The target is thioredoxin from Bacillota, with this sequence: MVNQLTRENFEKVIKENSIVVVEFYSATCKHCKKLEAGIAELSEEAGNEVYFGKVLVSDELALADEYEITSVPTLLYFKDGEIREKSIGFTHKLIIAENIKKL

The starting binder is a nanobody, numbered sequentially along its chain: EVQLVESGGGLVQPGGSLTLSCAASGSISALTIMAWYRQAPGKKRELVAGITSGLKPNYADSVKGRFTISRDNAKNSVYLQMNSLRAEDTAVYYCAVIDQDSMDLIHWGQGTLVTVSS

Backbone model:
């Protein structure tokens, strides 16, 4: 399951889950829609081992600015509350899975 | 070519108010966010507030409840009402236009100085 994140729950999610992968996206972005299909498949496969979230940048401009998001889609990979990896642009689900293993 | 012109900065005492204005010359795409950023001496630039062409605002936590952003699409203008000003609000304030889909900063203004001092 891929959960919507906002300023209200973002920090709690990052701190309470060992591995979090967050997509920053826009509503009309075609590359974001392709990426989200792959993320949805990964979220079913990973079970509770990885928390998958997404942030709509137009609603959360200040949050995106805090994490220096300058394009969409962008994935941030968190381990134990800290950013360890970043993917810019469309990223195939197999590459996302490999990035998660390296955390 | 689009130019952004900010106005409304100045010196104000703590607890006071100012209104910043920014007008764009030329055409702005309907899929844009107009925003205010600020930069204090020795600090990195930070977002203050943004507003979509659909008039949906977003604020940095540090200004929520004190600042209000508004936008007039017919005038290609954005405004920042700043109330309950504090010393930490002292900065150069910049108007910006952001492509809503790519998140690219398309245009920047020259900035207007706001000083909050007793």
């Amino acid at each position: 399951m891929v959960n919507q994140l906002t300023r209200e729950n973002f920090e709690k999610v990052i701190k309470e889950n060992s591995i979090v992968v967050v997509e920053f996206y826009s509503a009309t972005c075609k590359h974001c829609k392709k990426l989200e299909a792959g993320i949805a498949e990964l979220s079913e496969e990973a079970g509770n081992e990885v928390y998958f979230g997404k942030v709509l940048v137009s609603d959360e401009l200040a949050l995106a600015d805090e994490y220096e998001i300058t394009s969409v889609p962008t994935l941030l990979y968190f381990k134990d509350g800290e950013i360890r990896e970043k993917s810019i642009g469309f990223t195939h689900k197999l590459i996302i899975a490999e990035n998660i293993k390296k955390l | 070519e689009v130019q952004l012109v900010e106005s409304g900065g100045g010196l104000v005492q703590p607890g006071g108010s100012l209104t910043l204005s920014c007008a764009a010359s030329g055409s702005i795409s309907a899929l844009t966010i107009m925003a205010w950023y600020r930069q204090a001496p020795g600090k990195k630039r930070e977002l203050v507030a943004g507003i979509t062409s659909g008039l949906k605002p977003n604020y940095a936590d540090s200004v929520k409840g004190r600042f209000t952003i508004s936008r007039d699409n017919a005038k290609n203008s954005v405004y920042l009402q700043m109330n309950s000003l504090r010393a930490e609000d002292t900065a150069v304030y910049y108007c910006a236009v952001i492509d809503q889909d790519s998140m690219d900063l398309i245009h920047w203004g020259q900035g207007t100085l706001v000083t909050v001092s007793s």

Every structure and binding effect we discuss is a computed prediction, and none has been measured.

We begin with M103N, in the binder's CDR3, and the predicted effect is negative. In the starting design, our baseline, M103 lies against target residues V57, L61, S71 and V72, a mostly hydrophobic patch. With asparagine there, the calculation cannot place the binder reliably, so we have no new contacts to read. A short, polar amide is probably a poor cover for that surface. We keep the methionine.

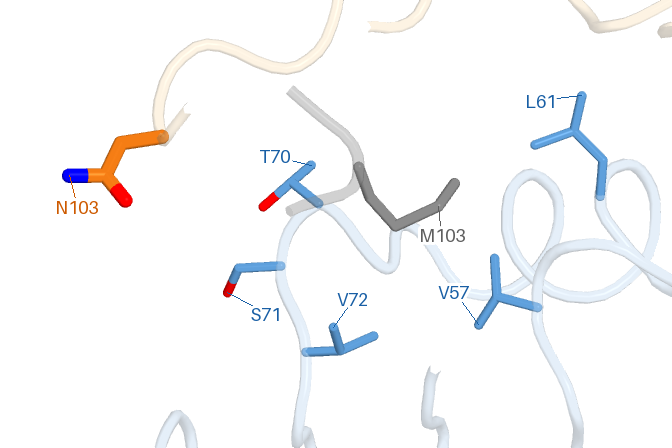
M103N is overlaid on the baseline pose near target V57, L61, S71 and V72, with the old side chain in gray, the new one in orange and target residues in blue. In every panel, a dashed line is a polar contact in that particular model; the text counts only contacts that most of the models share.

Two positions back in the same loop, D101M is disfavored by the calculation. The binder's D101 makes a hydrogen bond to target T28, and a methionine side chain is poorly suited to replace it. Losing that polar contact is a plausible cause, although the variant's pose is too uncertain to confirm it. The baseline stays.

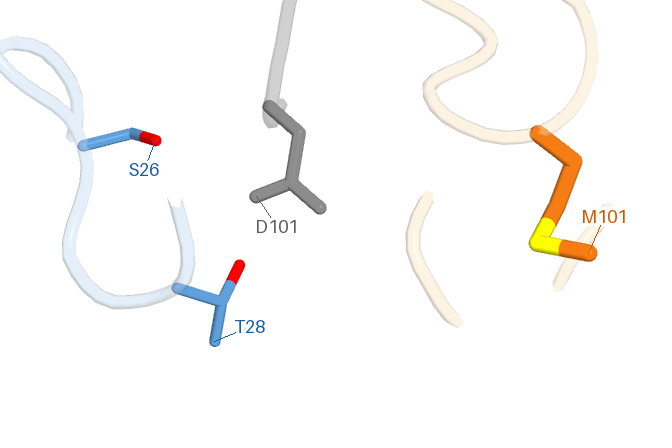
D101M is laid onto the baseline pose beside target S26 and T28.

Now take M103F, which is far superior by the score. Phenylalanine keeps the methionine's contacts with target V57, L61, S71 and V72, and also reaches A64 and I69. The likely explanation is that a broad, rigid ring fills this hydrophobic site more completely than a thin, flexible chain. This variant becomes the baseline.

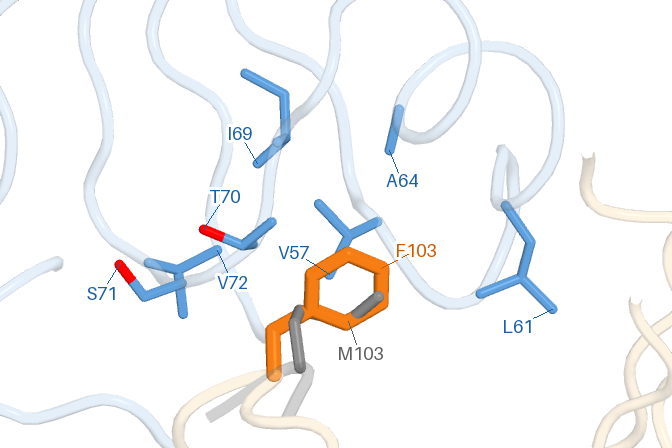
M103F is shown among target V57, L61, A64, I69, S71 and V72.

For T52I+F103T, the predicted effect is strongly negative. In the baseline, T52 of CDR2 only grazes target S58, while the binder's F103 covers the patch we just saw. The variant yields no dependable pose. Trading the ring for a small, polar threonine is the natural suspect, but the two changes come together and we cannot divide the blame. Neither is kept.

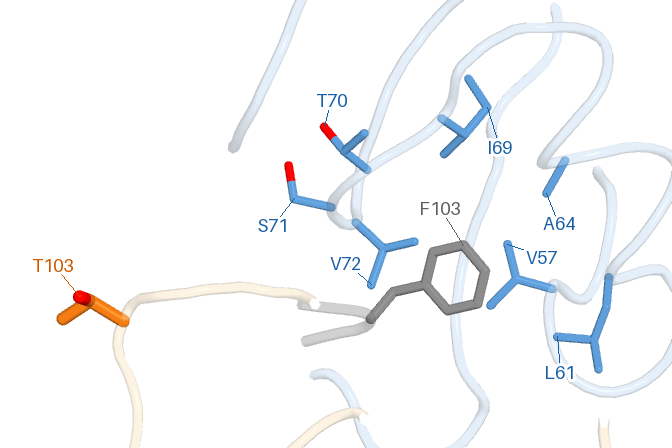
F103T is superimposed on the baseline pose, with target V57, L61, A64, I69 and V72 around it.

Next door in CDR3, D104R is strongly favored by the calculation. The aspartate makes only glancing contact with target T70 and S71, whereas the arginine rests against S71. Its longer side chain may simply reach that target loop better. The charge also reverses, but no new salt bridge appears, so the contacts explain only part of so large a gain. We carry R104 forward alongside F103.

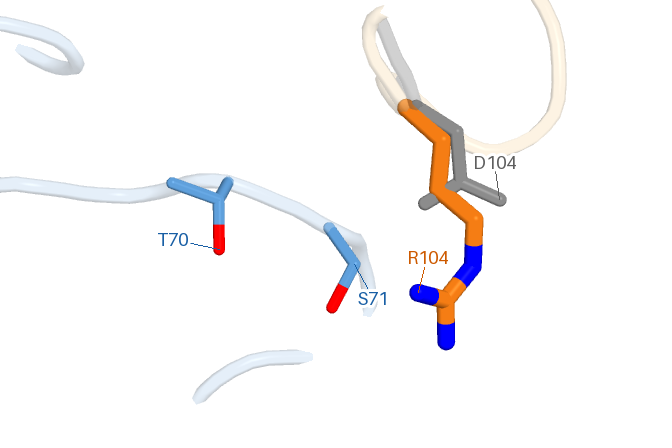
D104R appears next to target T70 and S71.

With S102T, the predicted effect is neutral. Binder position 102 forms a hydrogen bond with target V72, main chain to main chain, both before and after the change. That bond does not involve the side chain, and there seems to be room for threonine's extra methyl group. With nothing gained, the baseline keeps serine.

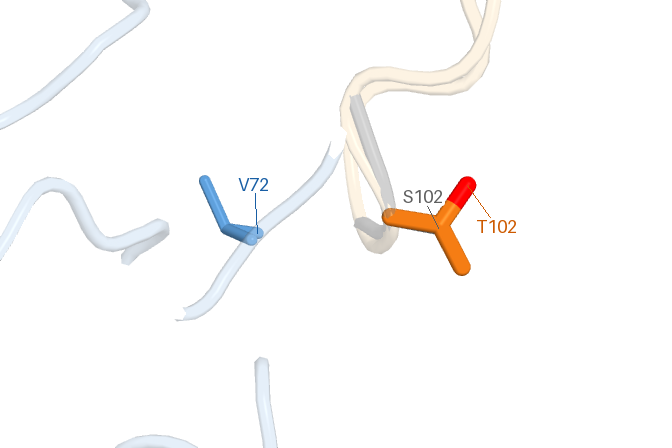
S102T is drawn with target V72.

Over in CDR2, N58F is far inferior by the score. The binder's N58 hydrogen-bonds to the backbone of target D59, L61 and A62, and sits against E60 and L61. Phenylalanine has no side-chain donor or acceptor, and it needs more space. We get no trustworthy pose for this variant, but it is reasonable to infer that this stretch of target backbone prefers a compact, polar partner. N58 stays.

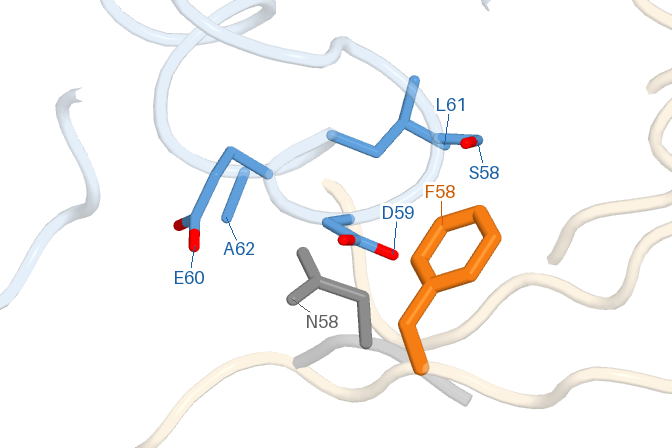
N58F is shown beside the target segment from S58 to A62.

Also in CDR2, K56R is about level with the baseline by the score. Lysine forms a salt bridge with target D59, and arginine forms the same one. Either positive side chain appears to serve this acidic residue, and we continue with lysine.

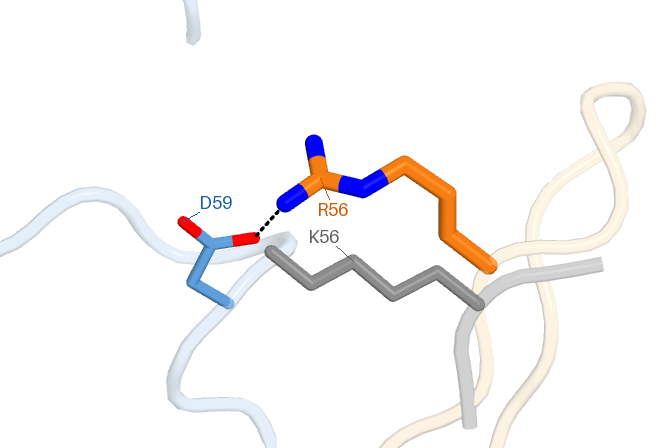
K56R is pictured with target D59.

Back in CDR3, the calculation disfavors S102I. The backbone hydrogen bond to target V72 survives, but the binder's R104 loses its packing on target S71. Since threonine is tolerated here, branching alone is unlikely to be the trouble. The larger, more hydrophobic isoleucine may shift the loop enough to disturb a nearby contact. We leave this change behind.

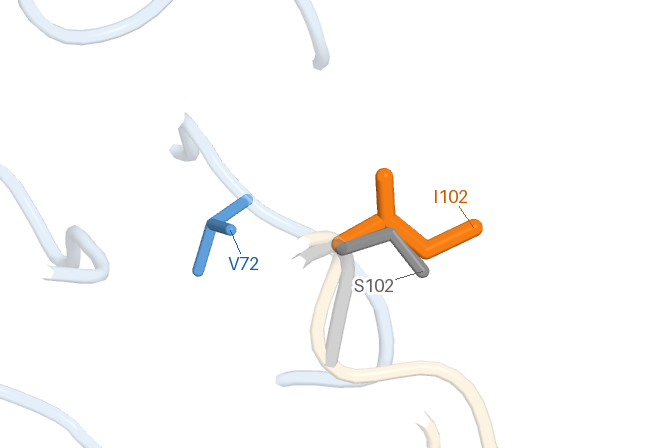
S102I is seen alongside target V72.

D101S is neither favored nor disfavored by the calculation. In the current baseline, the binder's D101 bonds through its backbone to target S26, hydrogen-bonds to and packs against T28, and also bonds to the backbone of C29. Serine retains the hydrogen bonds to S26 and T28 and gives up the rest at no evident cost. Set beside the methionine result, this suggests that a small hydrogen-bonding group matters more here than a negative charge. The baseline retains D101.

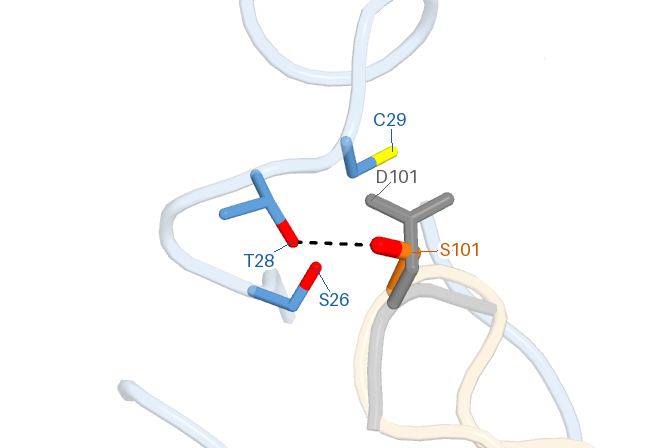
D101S is shown with target S26, T28 and C29.

The predicted effect of F103L is large and negative. Leucine still touches target V57, I69 and V72 and picks up T70, but it loses L61, A64 and S71. The rest of the interface shifts too. Binder T52 and Q100 now lean on target S58, and binder I98 on target L61. Meanwhile, binder N58 stops packing on target L61, and the hydrogen bonds from binder D101 and S102 to the backbone of target C29 and V72, respectively, disappear. Hydrophobicity alone seems insufficient, and the ring's shape may also help seat the surrounding loop. We keep F103.

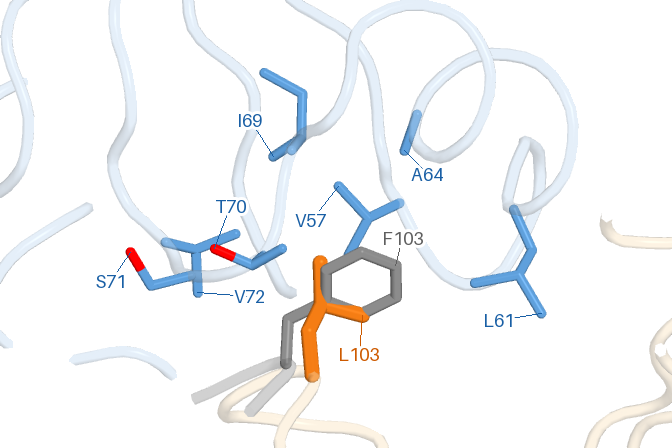
F103L is shown amid target V57, L61, A64 and the stretch from I69 to V72.

The pair D101I+F103W comes out far inferior by the score. Isoleucine at binder position 101 makes none of the aspartate's hydrogen bonds and merely brushes target S26, T28, C29 and V72. Tryptophan contacts target V57, L61, S71 and V72, but misses A64 and I69, so the bigger ring may fit the site less well. Each change gives up contacts, and either or both could account for the result. The baseline is unchanged.

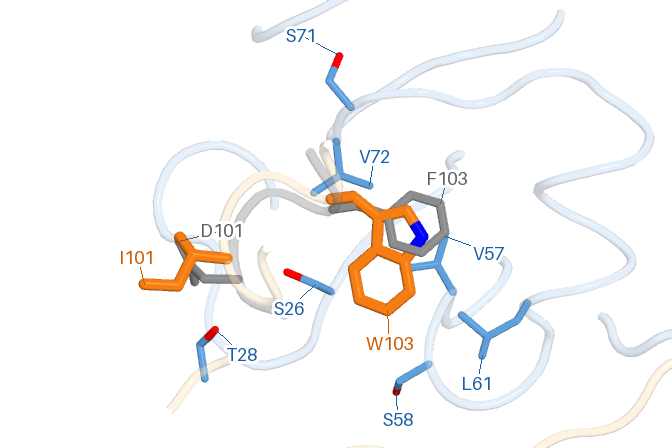
D101I+F103W is drawn with target S26, T28, V57, L61, S71 and V72.

For Y59G+Q100E, the predicted effect is positive. Both binder positions are marginal to the interface before and after, with 59 skimming target A62 and 100 skimming target S26. The contacts that differ belong to binder N58. It gains a hydrogen bond to the backbone of target S58 and packing on D59, while losing its bonds to the backbone of D59 and A62 and its packing on E60. A neighboring glycine may let CDR2 settle differently, but this exchange does not clearly explain the gain, and we cannot credit either change alone. Both enter the baseline.

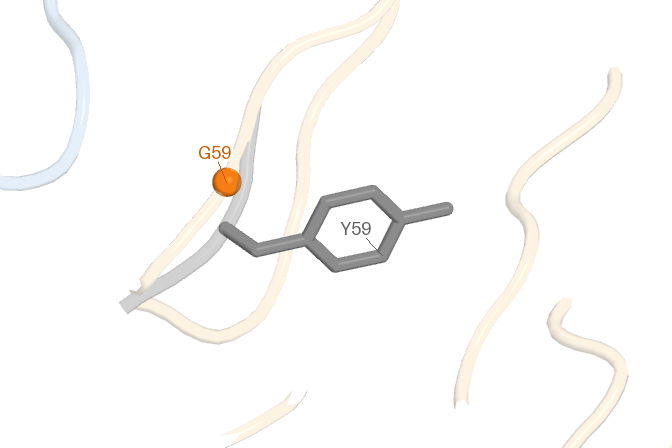
Y59G is shown with no target residue near enough to draw.

Against that baseline, S102F is inferior by the score. Once again the main-chain bond to target V72 holds, and binder E100 even gains a hydrogen bond from its backbone to target S26. However, binder D101 loses its packing on target T28 and its bond to the C29 backbone, and binder R104 no longer rests on target S71. As with isoleucine, bulk at 102 seems to come at the neighbors' expense. Serine remains.

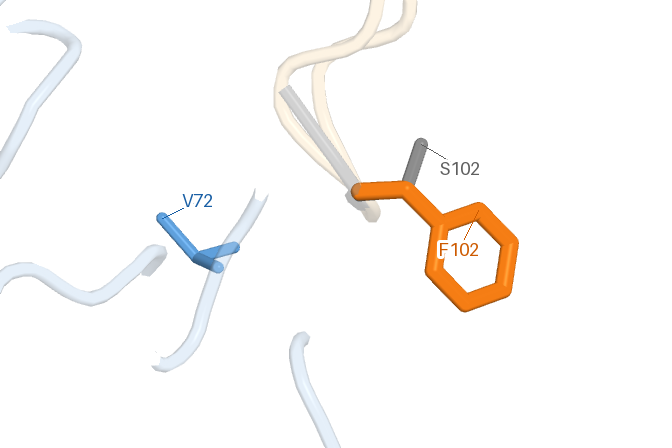
S102F is displayed next to target V72.

The calculation strongly disfavors E100W. Where glutamate hardly reaches target S26, tryptophan packs against target V57, I69, T70, S71 and V72, much of the surface that binder F103 uses. Binder Y37 gains a hydrogen bond to target D65, and binder K56 and N58 gain contacts with target D59. But in the binder's framework, K44 loses its salt bridge with target E68, and L47 loses both its backbone hydrogen bond and its packing with target D65. The large ring may be tilting the binder out of a better arrangement, so added contacts need not mean stronger predicted binding. We stay with E100.

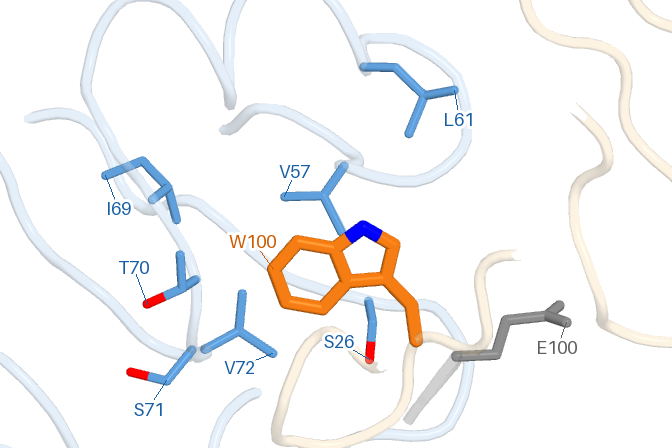
E100W is shown with target S26, V57, L61 and residues I69 through V72.

At the same position, E100A has essentially no predicted effect. Alanine, like glutamate, makes only faint contact with target S26. The acidic side chain therefore seems dispensable, although this still does not isolate the contribution of Y59G in the earlier pair. The baseline stands.

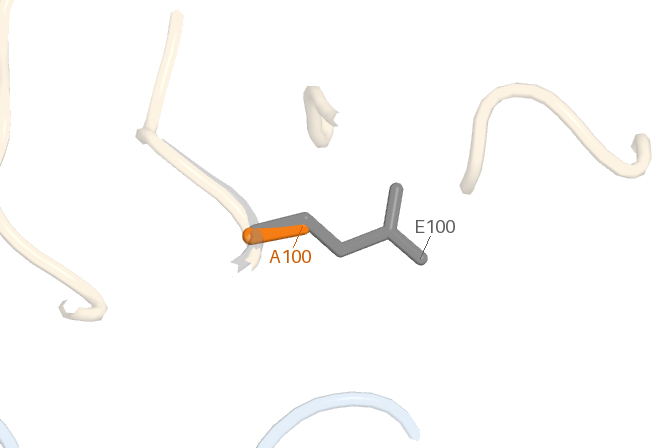
E100A is shown without target residues, as none lies close enough to draw.

The best design overall is Y59G+Q100E+M103F+D104R. It is far superior to the start by the score, and its interface is predicted with confidence. Here is its sequence: EVQLVESGGGLVQPGGSLTLSCAASGSISALTIMAWYRQAPGKKRELVAGITSGLKPNGADSVKGRFTISRDNAKNSVYLQMNSLRAEDTAVYYCAVIDEDSFRLIHWGQGTLVTVSS

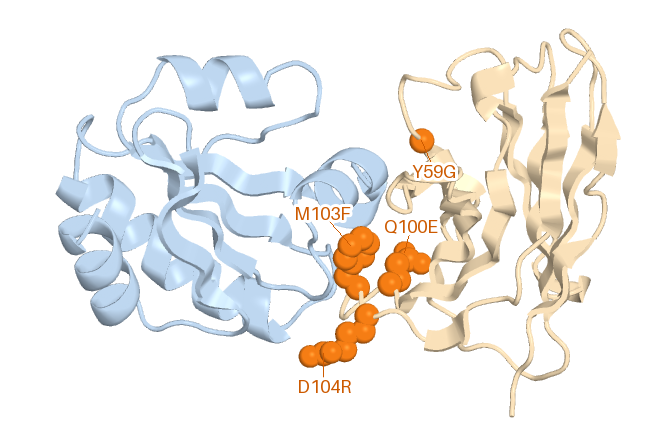
The whole final complex is shown with the target in pale blue, the binder in pale orange and the side chains that differ from the start as orange spheres.

So what does this thioredoxin want from a binder? At the center, the predictions favor phenylalanine at binder position 103, covering target V57, L61, A64, I69, S71 and V72. Around it in CDR3, they favor aspartate or serine at 101 to hydrogen-bond with target T28, serine or threonine at 102 where the backbone pairs with target V72, and arginine over aspartate at 104, against target S71.

In CDR2, they favor asparagine at 58 facing the target backbone, and accept lysine or arginine at 56 opposite target D59. Binder G59 and E100 are favored as a pair, with alanine doing about as well at 100. The modelled interface also includes binder I33 on target S58 and L61, binder L47 on target L61, A62 and D65, and binder K44 paired with target E68, though no variant changes those positions.

The predictions argue against replacing the binder's F103 with a small polar residue or even leucine, and against large hydrophobic side chains at 58, 100, 101 or 102. They favor one well-fitted aromatic ring on the target's hydrophobic patch, with compact polar residues holding the hydrogen bonds around it.